# Designing a minibinder for an AHSA1-like domain

The target comes from the Activator of Hsp90 ATPase AHSA1-like N-terminal domain-containing protein of Anaeramoeba flamelloides.

Target sequence: MSKWNVGNFHWEEINLNKWAKERLEELITNDDLAFGDFEAGKMMLESVEVSGDAYINVRRGKRIPGWELTIQIKIKGHITGSEESIKKKYSCGLKFRNVAEGEEEHEYIVTHSCDKKFEQVPGFLQKKVVPKVLEQIRILIKEIREK

Starting minibinder, 81 residues: NRKAEDQAFMRELFAELEGMDRAQQLARILEAMRKFGMSEVAIQRFRAKFEAAPEEDREKAVFIGIMIIKIARRRYRERQQ

Predicted structure:
Amino acid sequence: MSKWNVGNFHWEEINLNKWAKERLEELITNDDLAFGDFEAGKMMLESVEVSGDAYINVRRGKRIPGWELTIQIKIKGHITGSEESIKKKYSCGLKFRNVAEGEEEHEYIVTHSCDKKFEQVPGFLQKKVVPKVLEQIRILIKEIREK
Amino acid sequence: NRKAEDQAFMRELFAELEGMDRAQQLARILEAMRKFGMSEVAIQRFRAKFEAAPEEDREKAVFIGIMIIKIARRRYRERQQ
Repeated sequence: MSKWNVGNFHWEEINLNKWAKERLEELITNDDLAFGDFEAGKMMLESVEVSGDAYINVRRGKRIPGWELTIQIKIKGHITGSEESIKKKYSCGLKFRNVAEGEEEHEYIVTHSCDKKFEQVPGFLQKKVVPKVLEQIRILIKEIREK
Repeated sequence: NRKAEDQAFMRELFAELEGMDRAQQLARILEAMRKFGMSEVAIQRFRAKFEAAPEEDREKAVFIGIMIIKIARRRYRERQQ
């Protein structure tokens, strides 16, 4: 290939979007995450949505994987009052952005949206749920690299 | 079309870099990373990986750098909107 002809610099792209989205949603859904009981209530997975891109670039027989993903998790549950067993329902979100080639795990942008009156929920998400989701992201990335 | 634009950008940068020696390639990649607002920590992490890569993996390392620049460029342009 001539280095003077930009149009001759080709690679093939193998699109992994559908597989990666379905696989990560499966990993998160099927893992025994820290969902379930916590101090004064319950937390349940409502939905997982994965968007973005995953692919393999192929050039001169070399396979070069890449990814740029966003993971949106919706969570629901309830908080049980102390002695009176009053249940208060909640919904919240957990979002992972900047899940991309070139970024390390501590550089991912992780945000949540929870009603402030449910003070226990954000702490539980950060302490128990986020690490488990990160484990599933690590598994997916390993699988992308092995494709 | 975002995909077509990204591929054109990557193709042009790859063609530019293919004509350079190893030191020139690294300098140009780091320059682009800074231009698009990557942190110095991330830039130095790539630099270390590129410098550690054996010559047989140089083309792969260059391509990885270009993919990272593409992502940084997209994030940079989104912040400008």

The site spans several target strands and their neighboring loops. Trp11, Tyr55 and Ile64 offer packing surfaces, and Arg59, Arg60 and Lys62 form a basic patch. Negative charge lies on the strands (Glu13, Asp53, Glu68) and along an acidic loop (Glu101, Glu103, Glu104) leading to Glu107. The binder faces the site with helices 1, 3 and 4.

All structures and outcomes here are computed, and none has been checked by experiment. Mutations always refer to the binder, and each design is built from and compared with the best design so far.

## The binder's contact face

What happens with Arg2Glu, Met10Tyr, Ala15Asn and Glu59Gly? On helix 1, Arg2 pairs with target Asp53, while Met10 and Ala15 rest on target Trp11 and Phe9, respectively. On helix 4, Glu59 forms salt bridges with target Arg59 and Arg60.

Prediction: The set is very harmful, and no reliable complex emerges. Glu2 may repel target Asp53, and glycine may loosen helix 4, but the effects cannot be separated.

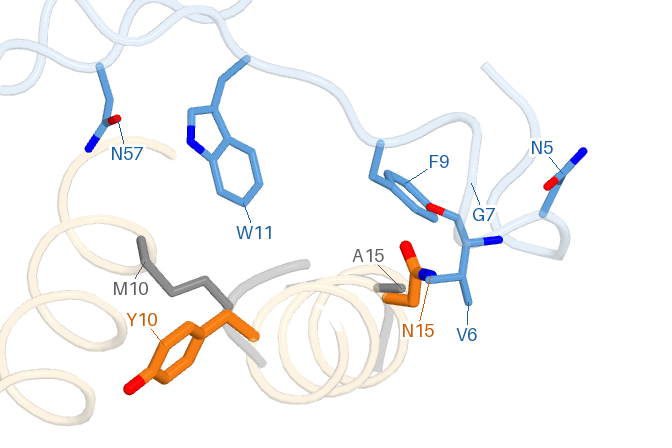
Ala15Asn and Met10Tyr are overlaid on the earlier pose near target Phe9 and Trp11, with old side chains gray, new ones orange and target residues blue. In every panel, a dashed line is a polar contact in that particular model; some don't hold up in repeat predictions, and the text doesn't count them.

How does the binder respond to Arg2Trp, Phe14Ile, Phe63Leu and Met67Leu? Arg2 pairs with target Asp53, and Phe14 meets target Phe9 and Arg59. On helix 4, Phe63 covers target Trp11, Asn57 and Ile64, and Met67 touches target Tyr55 and Ile64.

Prediction: It is expected to bind far more weakly, with no dependable placement. The replacements are hydrophobic, so side-chain shape or the lost charge may matter.

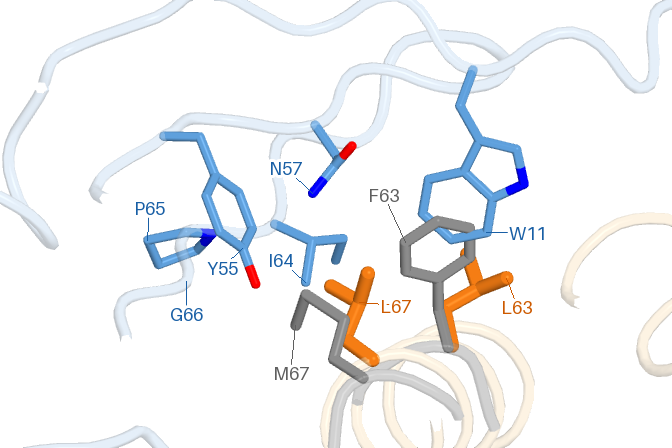
Met67Leu and Phe63Leu appear beside target Trp11, Tyr55, Asn57 and Ile64.

What follows from Glu12Pro, Ala42Tyr, Phe63Met and Arg74Glu? Glu12 has no lasting target contact, and Ala42 on helix 3 grazes target Glu107. Phe63 lies against target Trp11, Asn57 and Ile64, while Arg74 on helix 4 pairs with target Glu68.

Prediction: This design fares far worse, and its pose is uncertain. Proline probably disrupts helix 1, and Glu74 would face a like charge.

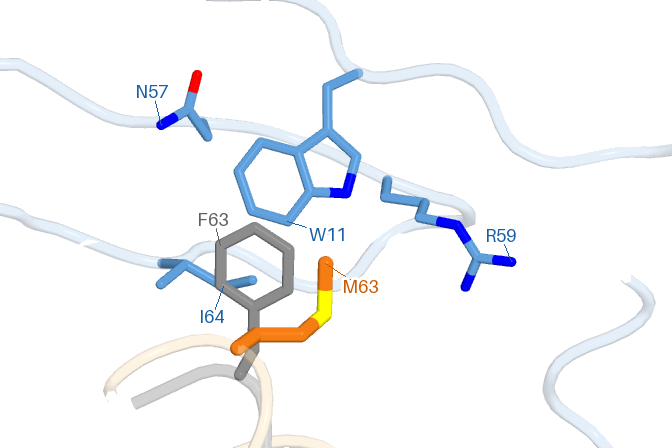
Phe63Met is shown with target Trp11, Asn57, Arg59 and Ile64.

What do Gln7Ser, Ala42Met, Arg45Thr and Arg74Tyr do? Gln7 brushes target Trp11 and Glu13, Ala42 grazes target Glu107, and Arg74 pairs with target Glu68. Arg45 on helix 3 hydrogen-bonds to the target's Gly102 backbone and forms salt bridges with its Glu104 and Glu107.

Prediction: Together they are very harmful, leaving no trustworthy pose. Removing arginines that face acidic residues is a plausible cause. The starting design remains the best so far.

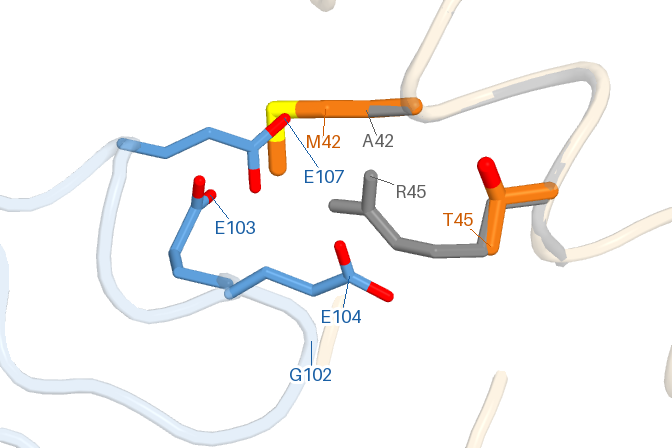
Arg45Thr and Ala42Met are overlaid on the earlier pose near target Gly102, Glu104 and Glu107.

## Around the acidic loop and central strands

What happens with Ala42Lys and Ile64Lys? Ala42 grazes target Glu107, and the binder's Ile64, on helix 4, only brushes the target's Ile64 and Glu101.

Prediction: The pair is helpful and is carried forward. Lys42 forms a salt bridge with target Glu103 and leans on target Glu107. Lys64 lies along target Ile64 and pairs with target Glu101, although binder Ile71 loses target Ala100. Positive charge probably suits this loop, and lysine's long stem can also pack.

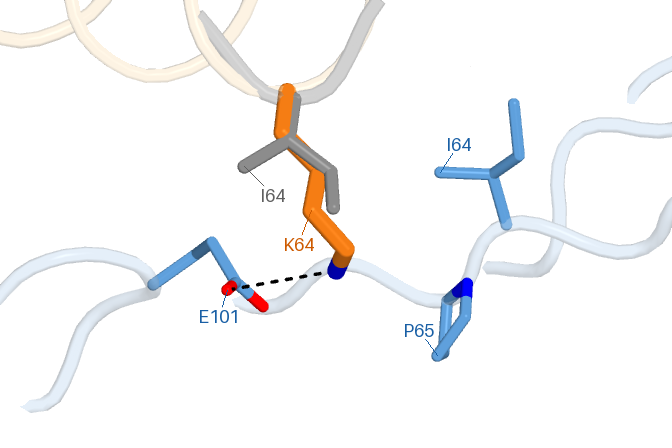
Ile64Lys appears with target Ile64, Pro65 and Glu101.

How do Lys49Glu, Glu59Asp, Met67His and Lys70Arg affect the design? Lys49 has no lasting target contact, and Glu59 pairs with target Arg59 and Arg60. Met67 rests against target Tyr55, to which Lys70 hydrogen-bonds.

Prediction: The design is modelled to bind more tightly, and all four mutations are kept. His67 sits among target Tyr55, Ile64 and Glu101, hydrogen-bonding to the target's Asn57, Glu101 and Pro65 backbone. Arg70 lies against target Tyr55 and pairs with target Glu13, which binder Lys3 releases. Asp59 only skims the basic patch, and Glu49 stays uninvolved. The new polar network probably outweighs the losses, though no mutation is isolated.

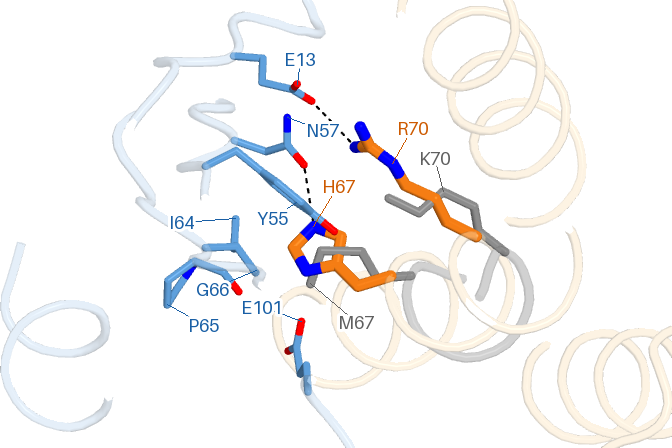
Met67His and Lys70Arg are shown with target Glu13, Tyr55, Asn57, Pro65 and Glu101.

## Behind the contact face

What do Ala32Leu and Lys35Glu do? Both original residues sit on helix 2 without persistent target contacts.

Prediction: They are harmless but bring no clear gain, so they are not kept. Neither new side chain engages the target, which probably explains the unchanged result.

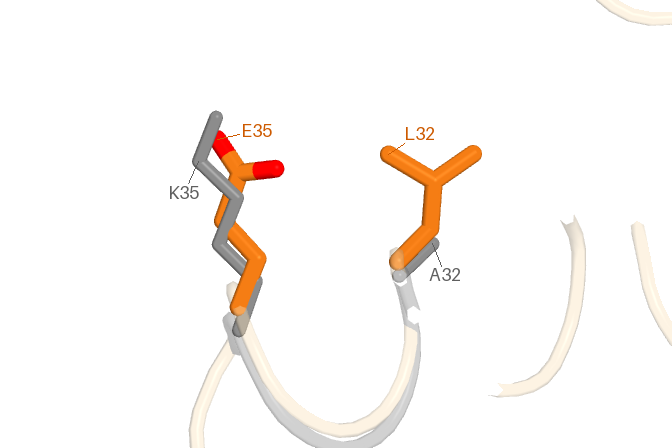
Ala32Leu and Lys35Glu are shown with no target residue close enough to draw.

What if Ala32Leu and Lys35Glu come with Ile69Val and Glu78Ala on helix 4? None of the original residues steadily touches the target.

Prediction: This combination is helpful, and all four are carried forward. The new residues also stay off the target. Elsewhere, Gln7 gains packing against target Trp11 and Phe14 against target Asn57 and Ile64, while binder Lys42 and Phe63 lose some. Since the helix 2 pair was neutral alone, the gain seems to require at least one helix 4 mutation, acting indirectly.

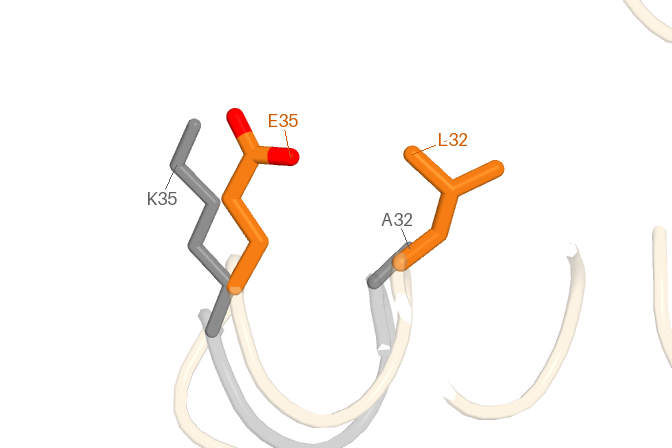
Ala32Leu and Lys35Glu appear in this design, with no target residue in drawing range.

## Across the charged patches

What follows from Ala15Gln, Arg45Glu, Lys64Glu and Ile68Val? Ala15 skims target Arg59, and Arg45 holds target Gly102, Glu104 and Glu107. Lys64 now rests on target Glu101, and Ile68 on target Gly102.

Prediction: Much weaker binding is expected, and no pose is reliable. The charge reversals probably make the binder repel the acidic loop.

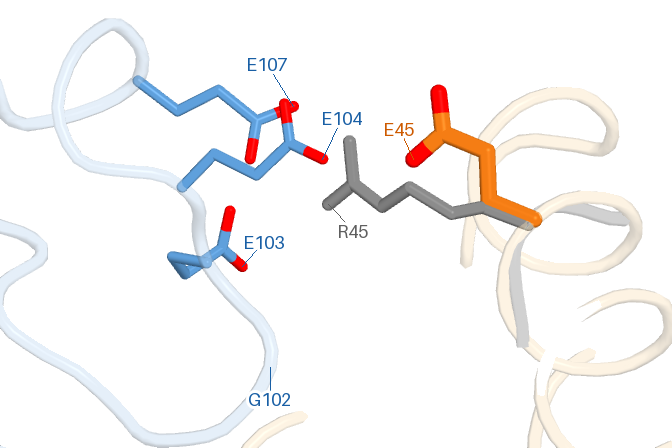
Arg45Glu is overlaid on the earlier pose beside target Gly102, Glu103, Glu104 and Glu107.

How does the binder respond to Gln7Ala, Phe63Arg, Ile71Val and Arg75Glu? Gln7 touches target Trp11 and hydrogen-bonds to target Glu13. Phe63 meets target Lys62 and Ile64, and Ile71 meets target Glu68. Arg75 pairs with target Glu68 and Glu103 and hydrogen-bonds to target Asn98.

Prediction: The mutations are very harmful, and the binder cannot be placed with confidence. Repulsion is plausible, since Arg63 would approach the basic patch and Glu75 would sit among acids.

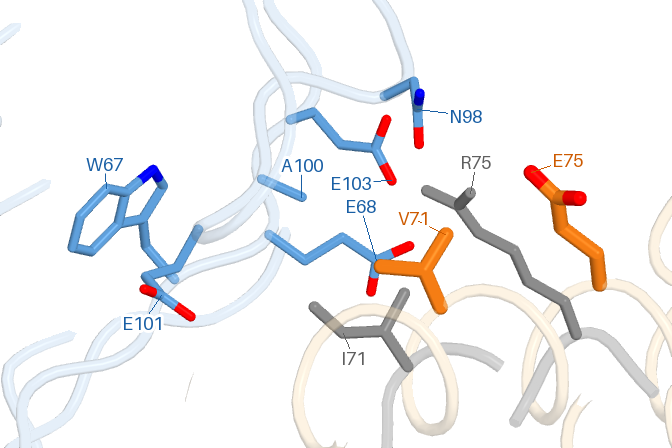
Ile71Val and Arg75Glu appear near target Glu68, Asn98 and Glu103.

What happens with Glu18Ala, Arg45Lys, Arg70His and Arg75Met? Glu18 on helix 1 pairs with target Arg59 and Arg60, and Arg45 grips the acidic loop. Arg70 contacts target Glu13 and Tyr55, and Arg75 contacts target Glu68, Asn98 and Glu103.

Prediction: The design fares far worse and has no convincing pose. Lost charge pairing is the likely reason. Lys45 keeps its charge but may not reproduce arginine's reach and hydrogen bonding.

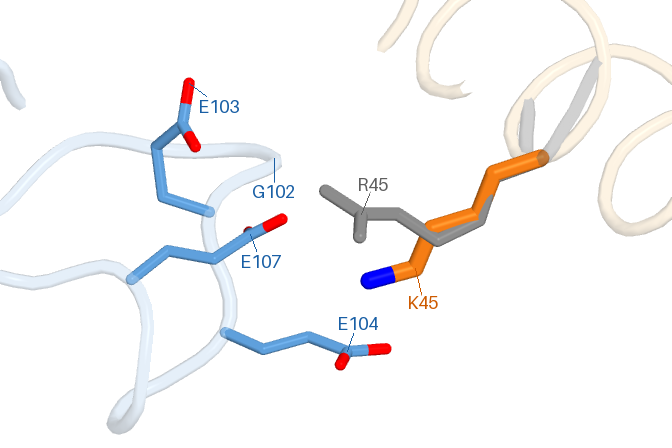
Arg45Lys is overlaid on the earlier pose near target Gly102, Glu104 and Glu107.

What do Phe14Thr, Lys64Glu, Arg70Thr and Arg75Tyr do? Phe14 nestles among target Trp11, Asn57 and Ile64, and Lys64 touches target Glu101. Arg70 engages target Glu13 and Tyr55, and Arg75 engages target Glu68, Asn98 and Glu103.

Prediction: They are strongly harmful, leaving the complex uncertain. Threonine probably cannot fill Phe14's space, and helix 4 loses much of the charge that complements the target.

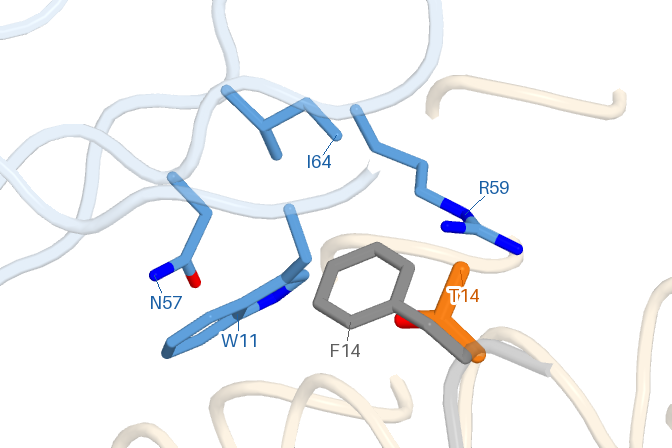
Phe14Thr is overlaid on the earlier pose beside target Trp11, Asn57 and Ile64.

## Along helix 4

How do Arg74Asp and Arg75Ala affect the design? Arg74 forms salt bridges with target Asp53 and Glu68, while Arg75 reaches target Glu68, Asn98 and Glu103.

Prediction: It is computed to bind far more weakly. In a shifted pose, Asp74 lies near the like-charged target Glu68, Ala75 has no lasting contact, and helix 1 loses packing. This suggests that the acidic surface needs positive charge at one or both positions.

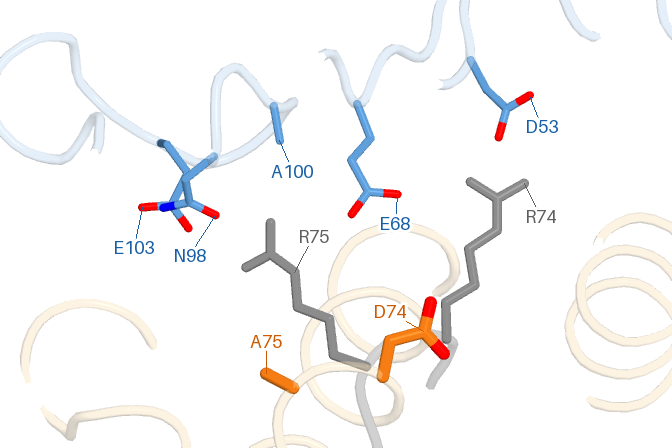
Arg75Ala and Arg74Asp are shown with target Asp53, Glu68, Asn98 and Glu103.

What follows from Lys64Ile and His67Arg? Lys64 leans on target Glu101. His67 lies against target Tyr55 and Ile64 and hydrogen-bonds to target Asn57, Pro65 and Glu101.

Prediction: The pair is harmful, though less drastically. Binder Ile64 touches target Ile64, while Arg67 pairs with target Glu101 and hydrogen-bonds to target Asn57 and nearby backbone. However, the pose shifts, and binder Gln7 and Phe14 lose contacts. Attractive local chemistry may come at the cost of fit elsewhere.

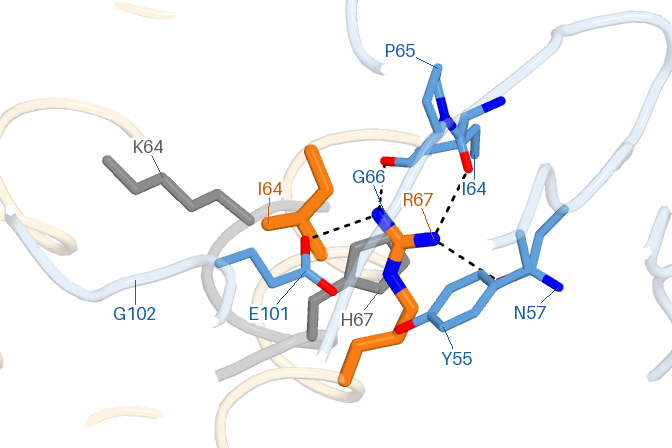
His67Arg and Lys64Ile appear among target Tyr55, Asn57, Ile64 and Glu101.

## Helix 4 and its flanking helices

What happens with Glu18Arg, Arg45Glu, Lys64Arg and Ile71Leu? Glu18 pairs with target Arg59 and Arg60, and Arg45 with target Glu104 and Glu107. Lys64 touches target Glu101, and Ile71 touches target Glu68.

Prediction: The set is very harmful, and the binder adopts a different pose. Arg18 meets target Phe9, Arg64 target Lys62, and Leu71 target Glu101, while Glu45 disengages. Reversing charges opposite both the basic patch and the acidic loop probably disfavors the earlier arrangement.

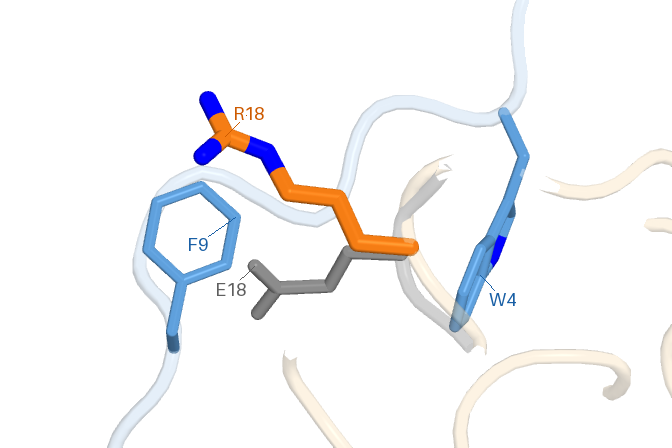
Glu18Arg is shown near target Trp4 and Phe9, with the old binder overlaid on the new pose.

What do Gln7Met and Ile68Thr do? Gln7 rests on target Trp11 and hydrogen-bonds to target Glu13, while Ile68 covers target Gly102.

Prediction: Much weaker binding is expected. Met7 touches the same residues without the hydrogen bond, and Thr68 loses steady contact. Binder Phe14 also sheds packing, and Glu18 releases target Arg60. Either the lost hydrogen bond or the smaller, more polar residue at 68 could be responsible.

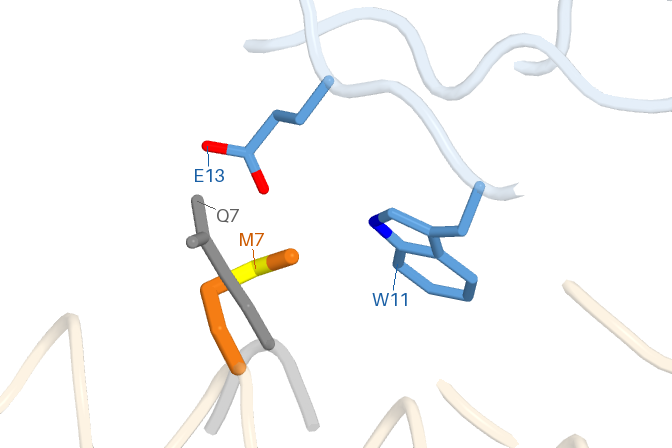
Gln7Met appears beside target Trp11 and Glu13.

How does the binder respond to Arg45Met, Asp59Leu, Phe63Pro and Arg74Leu? Arg45 grips the acidic loop, Asp59 now pairs with target Lys62, Phe63 covers target Lys62 and Ile64, and Arg74 bridges target Asp53 and Glu68.

Prediction: It fares far worse, with no credible pose. Proline probably distorts helix 4, and the other replacements cannot form salt bridges.

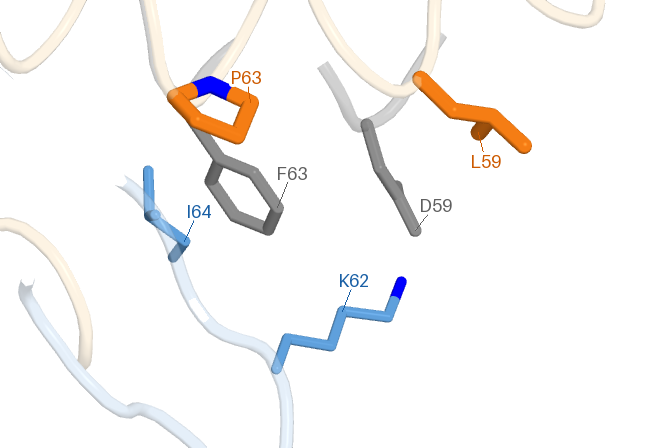
Phe63Pro and Asp59Leu are overlaid on the earlier pose near target Lys62 and Ile64.

What follows from Lys3Tyr and Arg70Met? Lys3 on helix 1 now has no lasting target contact, while Arg70 pairs with target Glu13 and lies against target Tyr55.

Prediction: The pair is harmless, changes little overall and is not kept. Tyr3 hydrogen-bonds to target Glu13 and also touches target Asn15, Asp53 and Tyr55, while Met70 only brushes that tyrosine. As the pose shifts, binder Arg2 gains salt bridges, Gln7 loses its contacts, and Asp6 nears the like-charged target Asp53. Gains and losses appear to cancel.

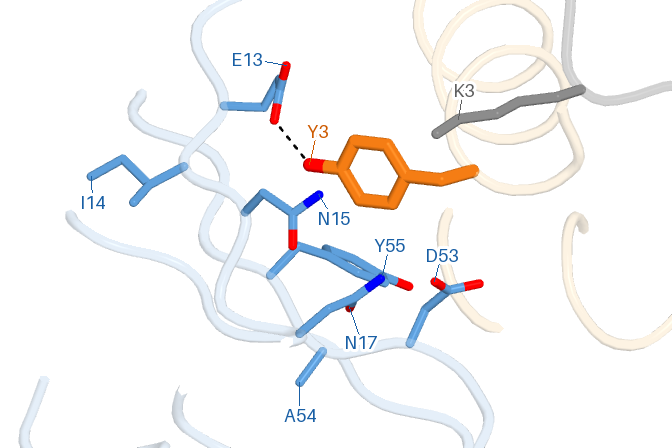
Lys3Tyr is shown near target Glu13, Asn15, Asp53 and Tyr55, with the old binder overlaid on the new pose.

## The whole interface

The best design overall carries Ala32Leu, Lys35Glu, Ala42Lys, Lys49Glu, Glu59Asp, Ile64Lys, Met67His, Ile69Val, Lys70Arg and Glu78Ala. It is predicted to bind far more tightly than the starting design, with a confidently modelled interface.

Final sequence: NRKAEDQAFMRELFAELEGMDRAQQLARILELMREFGMSEVKIQRFRAEFEAAPEEDRDKAVFKGIHIVRIARRRYRARQQ

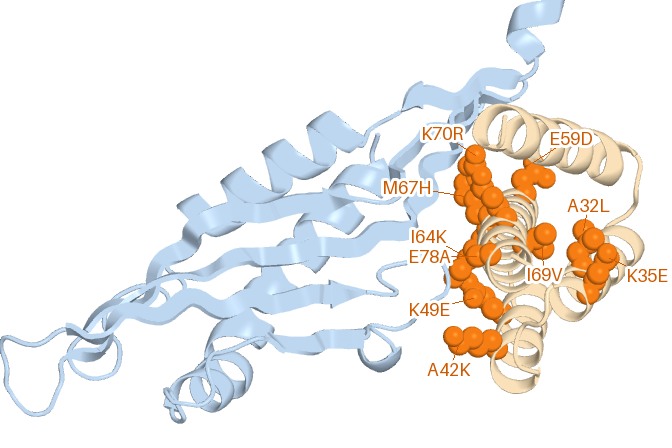
The final complex shows the target in pale blue, the binder in pale orange and side chains that differ from the start as orange spheres.

The predictions favor a binder whose charges complement each patch, although mutations came in groups and individual roles remain inferences. Lys42, Arg45 and Lys64 suit the target's acidic loop, and Arg74 and Arg75 suit the surface around target Glu68. Acidic residues at binder positions 18 and 59 face the basic patch. Arg70 serves target Glu13, but appears replaceable when Tyr3 is present.

Between the patches, the predictions favor Met10, Arg11, Phe14 and Phe63 packed around target Trp11 and Ile64, with Ile68 over target Gly102 and Ile71 against target Glu68. Hydrogen-bonding side chains suit binder positions 7 and 67, here glutamine and histidine. The predictions disfavor facing like charges, stripping the arginines at 45, 74 and 75, replacing the central phenylalanines, and putting proline in the contacting helices.